The starting design is a nanobody that sits against a helix of a DRBM domain-containing protein from Burkholderiaceae.

Target sequence: MDGFVRHQMEGVSVDIQIVPAQPSGYAARFRVSGEPGDEADWPIVHVAEGPFATAQQAEEAAKSAALVHILEQGGSPRH

Starting nanobody: QLQLVESGGGLVQAGGSMRLSCAASRNDGDHPVGWHRQAPGKQRELVAKIGSSRDYYADSVKGRFTISRDNTKNTVYLQMNSLKVEDTAVYYCAAIDLSEYSFYWGQGTQVTVSS

Predicted complex (target, then binder):
Amino acid sequence: MDGFVRHQMEGVSVDIQIVPAQPSGYAARFRVSGEPGDEADWPIVHVAEGPFATAQQAEEAAKSAALVHILEQGGSPRH
Amino acid sequence: QLQLVESGGGLVQAGGSMRLSCAASRNDGDHPVGWHRQAPGKQRELVAKIGSSRDYYADSVKGRFTISRDNTKNTVYLQMNSLKVEDTAVYYCAAIDLSEYSFYWGQGTQVTVSS
């Protein structure tokens, strides 16, 4: 619906959106899964690296960035 | 795949010291490792992190806690000094495996600080 795809990784769940970048390539953003049903309140984080040549590269970068973000935030903060 | 085992927790009087250990089942090099804690009825919070260009500490523990790593033992330590009753929590270590895009938690170790 909102262009995010949920990725279940061991220990965490992350929604990732891959978008076209200008003039070419792909960018990514993610939101960390928190309480089920609260997805609208989850902060969206833009992947700082990029743009990437392929959608797969953008997805991989988003997974890595999400893991680091989760480690830094202590889990699934709502605020 | 990767297993994390915390140890070193227990009962300690306020003002005391304690060292927690997080032993990993394999050498994961400089991958980020964090210590988190969760007190009853509270959200889990990051206490300290190692594996970036600078170590991170939560404001509530700065100057009292030190995170360190011994790669020859695949172990990350949290040295906790000047302990306060509010430090009472279950402490968890967490590690990232970037090659598998996974996040591992340890089982937790209880730290209880009595007045």
């Amino acid at each position: 619906m909102d262009g995010f795809v949920r990725h279940q990784m061991e220990g965490v769940s992350v929604d990732i959106q891959i978008v076209p970048a200008q003039p070419s390539g792909y960018a990514a953003r993610f939101r960390v899964s928190g309480e089920p049903g609260d997805e609208a309140d989850w902060p969206i984080v833009h992947v700082a690296e990029g743009p990437f040549a392929t959608a797969q590269q953008a997805e991989e970068a988003a997974k890595s960035a999400a893991l680091v973000h989760i480690l830094e935030q202590g889990g699934s903060p709502r605020h | 795949q990767l297993q994390l085992v915390e140890s070193g927790g227990g009962l300690v009087q306020a003002g005391g010291s304690m060292r927690l250990s997080c032993a990993a089942s394999r050498n994961d090099g400089d991958h980020p490792v964090g210590w988190h804690r969760q007190a009853p009825g509270k959200q889990r919070e990051l206490v300290a992190k190692i594996g970036s260009s600078r170590d991170y500490y939560a404001d509530s523990v700065k100057g009292r806690f030190t995170i360190s790593r011994d790669n020859t033992k695949n172990t990350v330590y949290l040295q906790m000094n000047s302990l306060k009753v509010e430090d009472t929590a279950v402490y968890y270590c967490a590690a990232i495996d970037l090659s598998e895009y996974s996040f591992y938690w340890g089982q937790g170790t209880q730290v209880t600080v009595s007045s």

The binder's CDR3 loop lies along the target helix from E60 to L71 and reaches a neighbouring loop at E10. Binder H36, L46 and K49 gather around the helix's end. All structures and binding effects here, however plausible, are computed predictions and not measurements.

Binder K49 touches target L71 and forms a salt bridge with E72, while binder S102 grazes target E10 and L67. Do the mutations K49->R and S102->Y leave the nanobody binding the target better or worse than before? Worse, by prediction, so the start remains our baseline. No reliable placement emerges to explain why, though both larger side chains may be hard to accommodate.

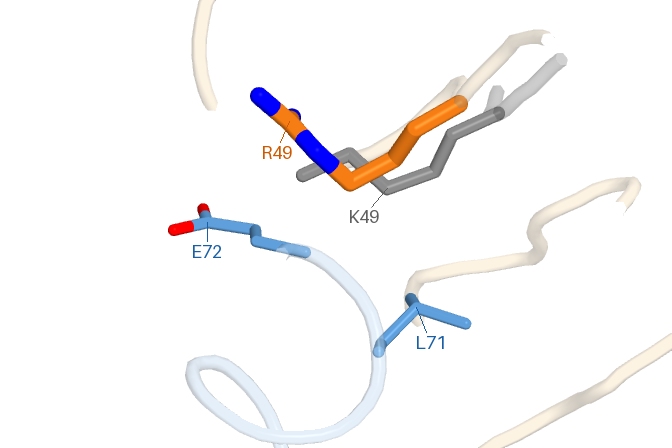
K49->R beside target L71 and E72, with the old side chain gray, the new one orange and target residues blue. The close-ups each come from a single predicted structure, whose polar contacts are dashed; the discussion ignores those that don't recur across predictions.

Binder L98 rests on target S64, and binder Y101 on target E60 and K63. Is the design with L98->H and Y101->E a stronger binder? No, it is predicted to be weaker, and we drop it. Its contacts are uncertain, but a glutamate near target E60 could be repelled.

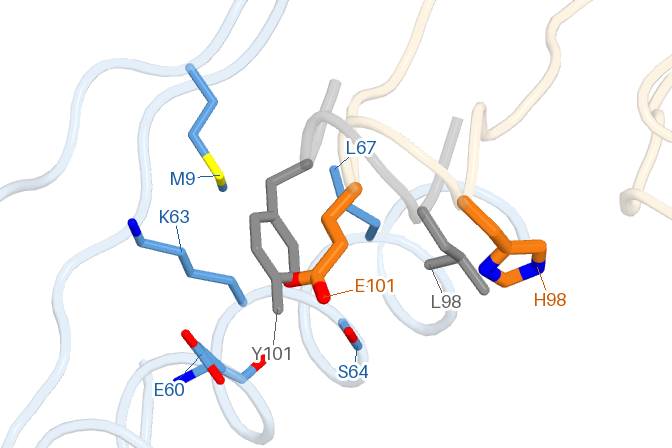
L98->H and Y101->E, overlaid on the baseline pose, with target M9, E60, K63, S64 and L67.

Binder Y56 has no lasting target contact, and S102 only brushes target E10 and L67. What is your call on Y56->N with S102->A: keep, cut or indifferent? Keep; predicted binding improves, making this the baseline. A102 settles against target E10, while binder L98 gains target L67 and binder W105 gains target G74. Alanine may let the loop sit closer, though we cannot separate the two mutations.

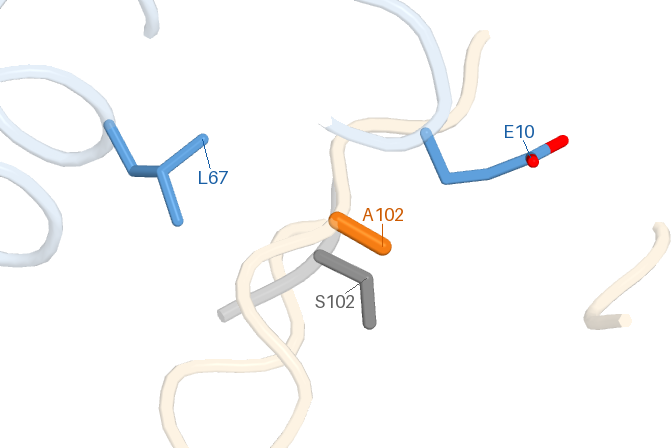
S102->A with target E10 and L67.

Binder L98 now touches target S64 and L67. Binder F103 contacts target V12, L67, I70 and L71, and shares a backbone hydrogen bond with E10. Do L98->F and F103->V improve recognition? No, modelled recognition worsens, and the baseline stands. F98 keeps the same partners, but V103 retains only I70, and binder Y101 and Y104 lose target E60 and E10, respectively. The short, branched valine may anchor the loop poorly.

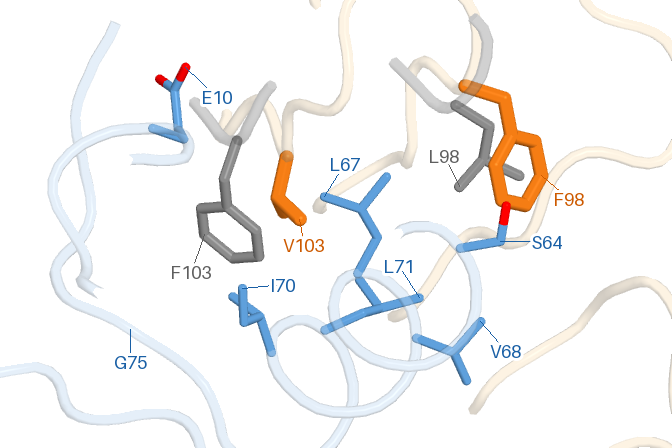
L98->F and F103->V with target E10, S64, L67, V68, I70 and L71.

Binder H31 makes no stable contact, and F103 still spans the target's loop and helix. Weaker or stronger: the binder with H31->M and F103->L? Stronger, in the prediction, and both mutations carry forward. M31 stays off the target. L103 keeps the backbone bond to target E10 and touches G11, V12 and I70, while binder H36 and R44 gain packing against target L71 and G74, respectively. Leucine perhaps fits where valine falls short, though M31 could contribute indirectly.

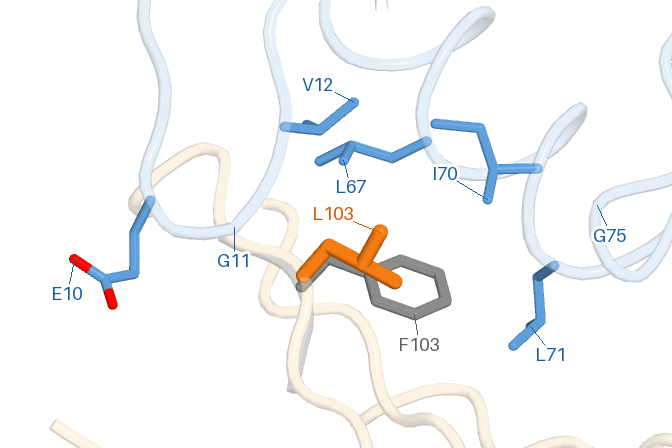
F103->L with target E10, G11, V12, L67, I70 and L71.

Binder P32 just reaches target L71, and binder S53 has no regular partner. With P32->M and S53->D, does the design bind the target better or worse than the baseline? Neither; computed binding is about equal, so the baseline holds. M32 lies against L71 and D53 remains unengaged. An added contact need not bring a gain.

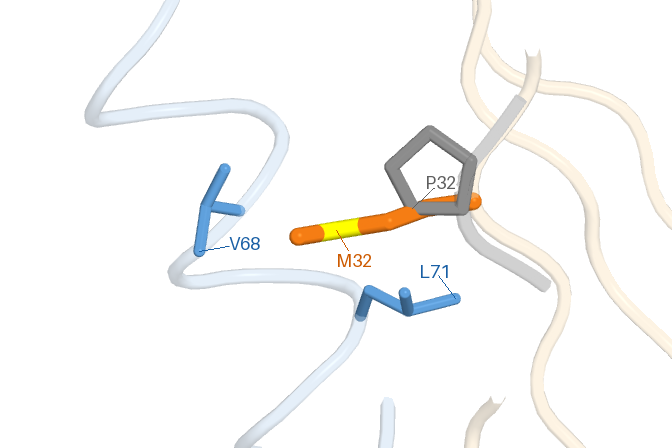
P32->M with target V68 and L71.

Binder L98 meets target S64 and L67, while its neighbour S99 holds nothing consistently. Is the design with L98->F and S99->A stronger? No, it is expected to bind about as well, and we leave it behind. F98 trades target L67 for V68, A99 finds no partner, and binder L103 loses target V12. Gains and losses may cancel.

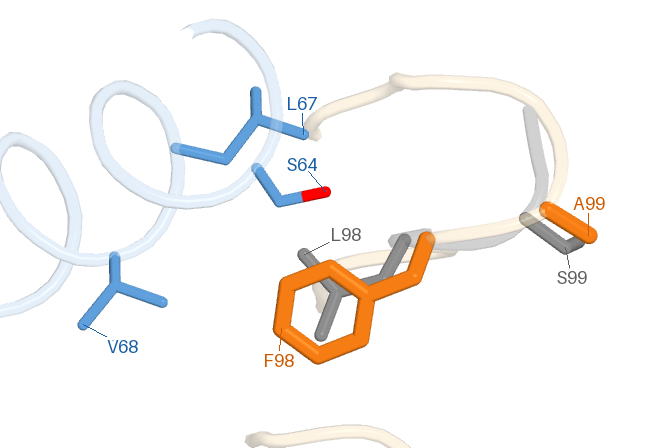
L98->F and S99->A with target S64, L67 and V68.

Binder P32 still skims target L71, and binder R54 lacks a persistent contact. Keep, cut or indifferent on P32->M with R54->E? Indifferent; predicted binding is flat and the baseline stays. M32 again meets L71, but E54 puts a negative charge near target E72, possibly offsetting any benefit.

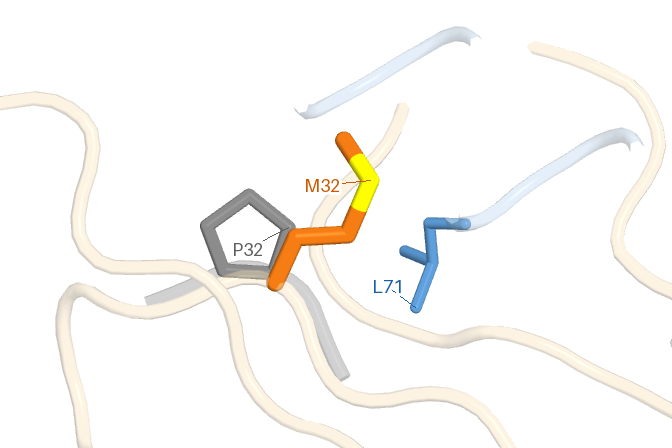
P32->M beside target L71.

Binder K49 pairs with target E72, and binder L103 holds the target's E10 loop and I70. Do K49->N and L103->S improve recognition? No, predicted recognition is far worse, so we discard both. The design has no dependable pose, but removing a salt bridge and a hydrophobic anchor together is plausibly costly.

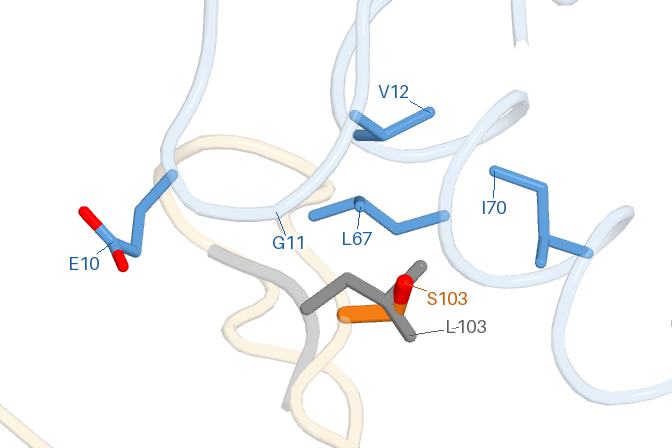
L103->S, overlaid on the baseline pose, with target E10, G11, V12, L67 and I70.

Return to binder P32, at the edge of target L71, and binder L98, on target S64 and L67. Weaker or stronger with P32->M and L98->F together? Stronger, as modelled, and this becomes the baseline. M32 covers target V68 and L71, and F98 covers S64 and V68. Binder R44 gains a hydrogen bond to the backbone of target G74, although binder L103 loses target V12. Neither mutation brings a gain in its earlier pairings, so they may cooperate around V68, or their earlier companions may mask a benefit.

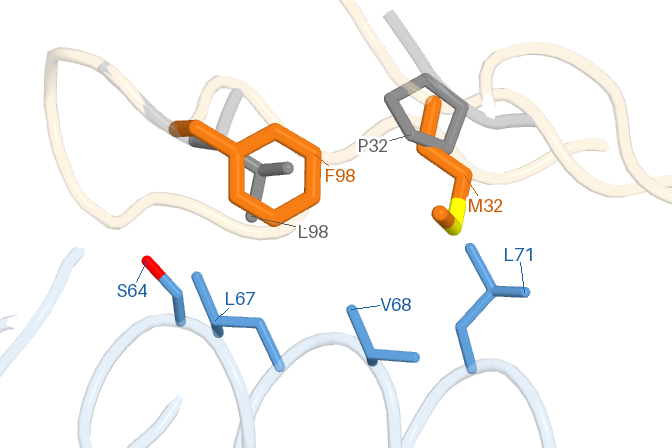
P32->M and L98->F with target S64, L67, V68 and L71.

Binder E100 has no settled contact, while Y101 lies against target M9, E60 and K63. Do E100->R and Y101->H leave the nanobody holding the target better or worse than the baseline does? Worse, by prediction, and neither is kept. R100 stays free, while H101 keeps M9 and K63 and hydrogen-bonds to E60. Binder Y104 also gains a hydrogen bond to target E10. However, binder L103 and R44 lose their bonds to the target backbone, and M32 leaves target L71, which probably outweighs the gains.

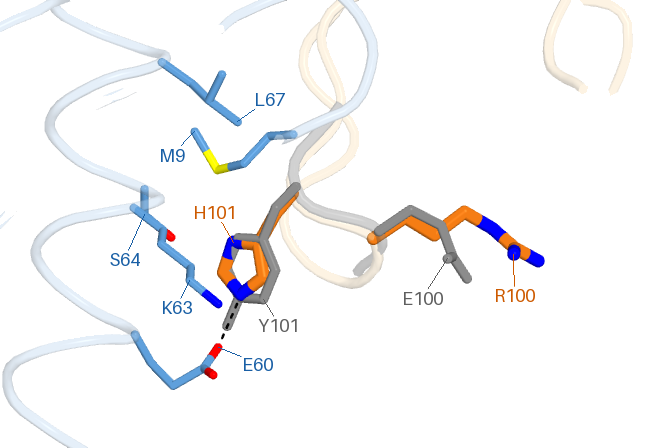
E100->R and Y101->H with target M9, E60, K63, S64 and L67.

Binder M32 covers target V68 and L71, and binder Y104 leans on target E10. Is the design with M32->R and Y104->N stronger? No, it is predicted to be much weaker, so the baseline remains. Its placement is unresolved, but a charge on a hydrophobic patch and the loss of an aromatic ring could both hurt.

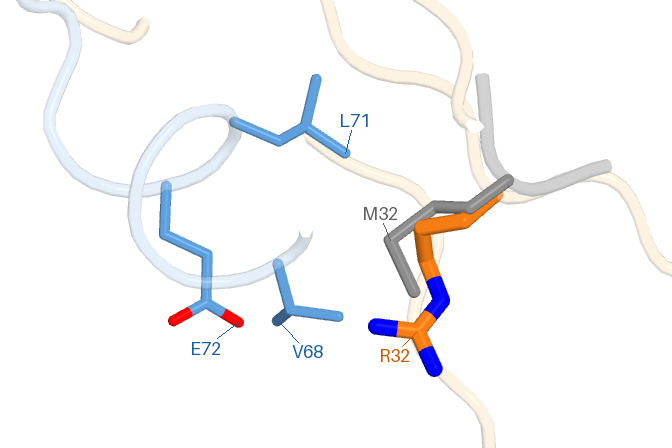
M32->R with target V68, L71 and E72.

Binder I96 nestles among target L67, V68 and L71, and binder Y101 meets target M9, E60 and K63. What is your call on I96->A with Y101->V? Cut; computed binding worsens sharply. A96 reaches only L67, and V101 exchanges E60 for L67. Binder F98 also gains L67, but R44 loses its bond to target G74. The smaller side chains probably leave the interface underfilled.

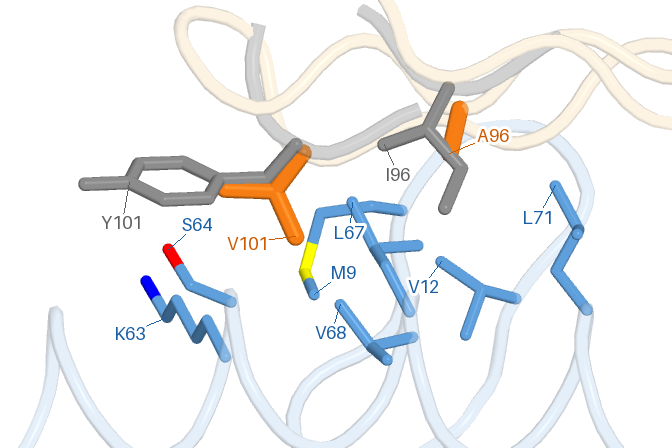
I96->A and Y101->V with target M9, K63, L67, V68 and L71.

Binder K49 touches target L71 and pairs with E72, while binder Y101 sits on target M9, E60 and K63. Do K49->E and Y101->H improve recognition? No, predicted recognition falls steeply, and we keep neither. No trustworthy pose emerges. The earlier H101 design suffers less, which suggests that repulsion between E49 and target E72 adds to the damage.

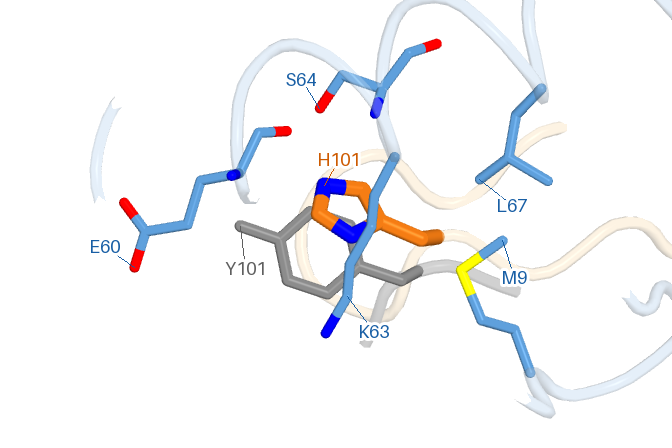
Y101->H, overlaid on the baseline pose, with target M9, E60, K63, S64 and L67.

Binder G34 lightly contacts target L71, and binder I96 fills the space by target L67, V68 and L71. Weaker or stronger with G34->E and I96->L? Far weaker, as computed, leaving the baseline unchanged. The new contacts cannot be assigned. Glutamate may crowd a charge against L71, and leucine's different branching may fit poorly.

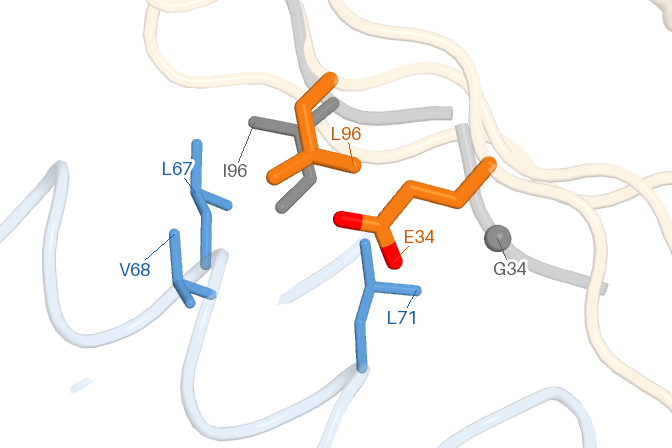
G34->E and I96->L with target L67, V68 and L71.

Binder A94 grazes target L71, and binder F98 rests on target S64 and V68. Does the design with A94->V and F98->Q bind the target better or worse than the baseline? Worse, in the prediction, so both are dropped. V94 meets L71 and binder L103 gains target L67, but Q98 scarcely reaches S64 and V68, and binder R44 loses its bond to target G74. Losing the aromatic cover may cost more than valine adds.

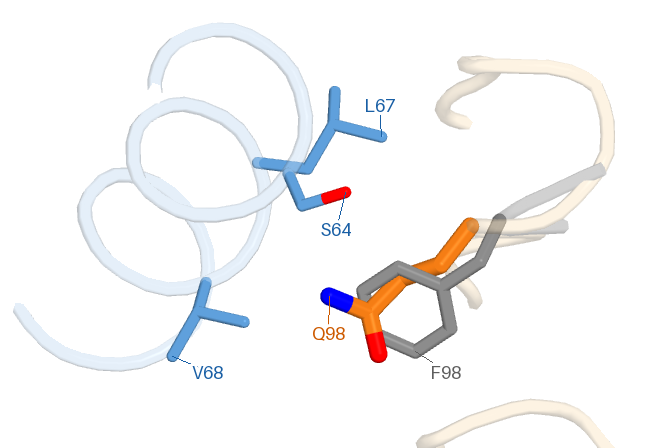
F98->Q with target S64, L67 and V68.

The best design, predicted to bind far better than the start, carries H31->M, P32->M, Y56->N, L98->F, S102->A and F103->L. Confidence in its modelled interface is moderate.

Final nanobody: QLQLVESGGGLVQAGGSMRLSCAASRNDGDMMVGWHRQAPGKQRELVAKIGSSRDNYADSVKGRFTISRDNTKNTVYLQMNSLKVEDTAVYYCAAIDFSEYALYWGQGTQVTVSS

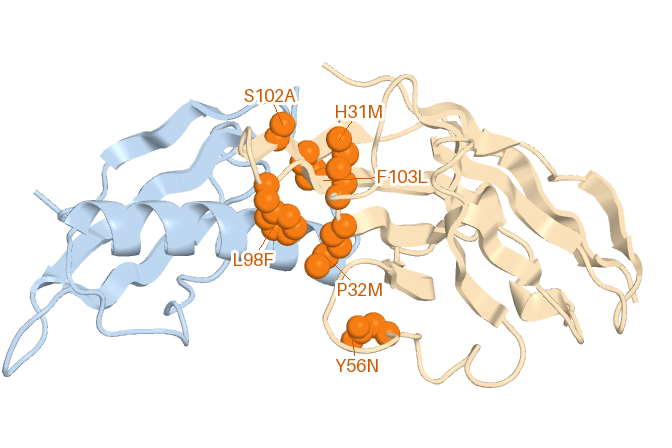
The final complex, with the target pale blue, the binder pale orange and side chains that differ from the start as orange spheres.

So what does this target want? The predictions favor hydrophobic cover for its helix around L67, V68 and L71, supplied by binder I96 together with M32 and F98. They favor lysine at binder position 49 opposite target E72, and tyrosine at 101 against target M9, E60 and K63. At the target's E10 loop, they favor a small A102, an aromatic Y104 and an L103 that preserves the backbone hydrogen bond. Binder H36 and R44 secure the helix's end through bonds to the target backbone.

Because the mutations come in pairs, individual blame is an inference. Still, the predictions discourage replacing binder K49, placing charges at 32 or 34, making 98 polar, or cutting 96, 101 and 103 down to short side chains.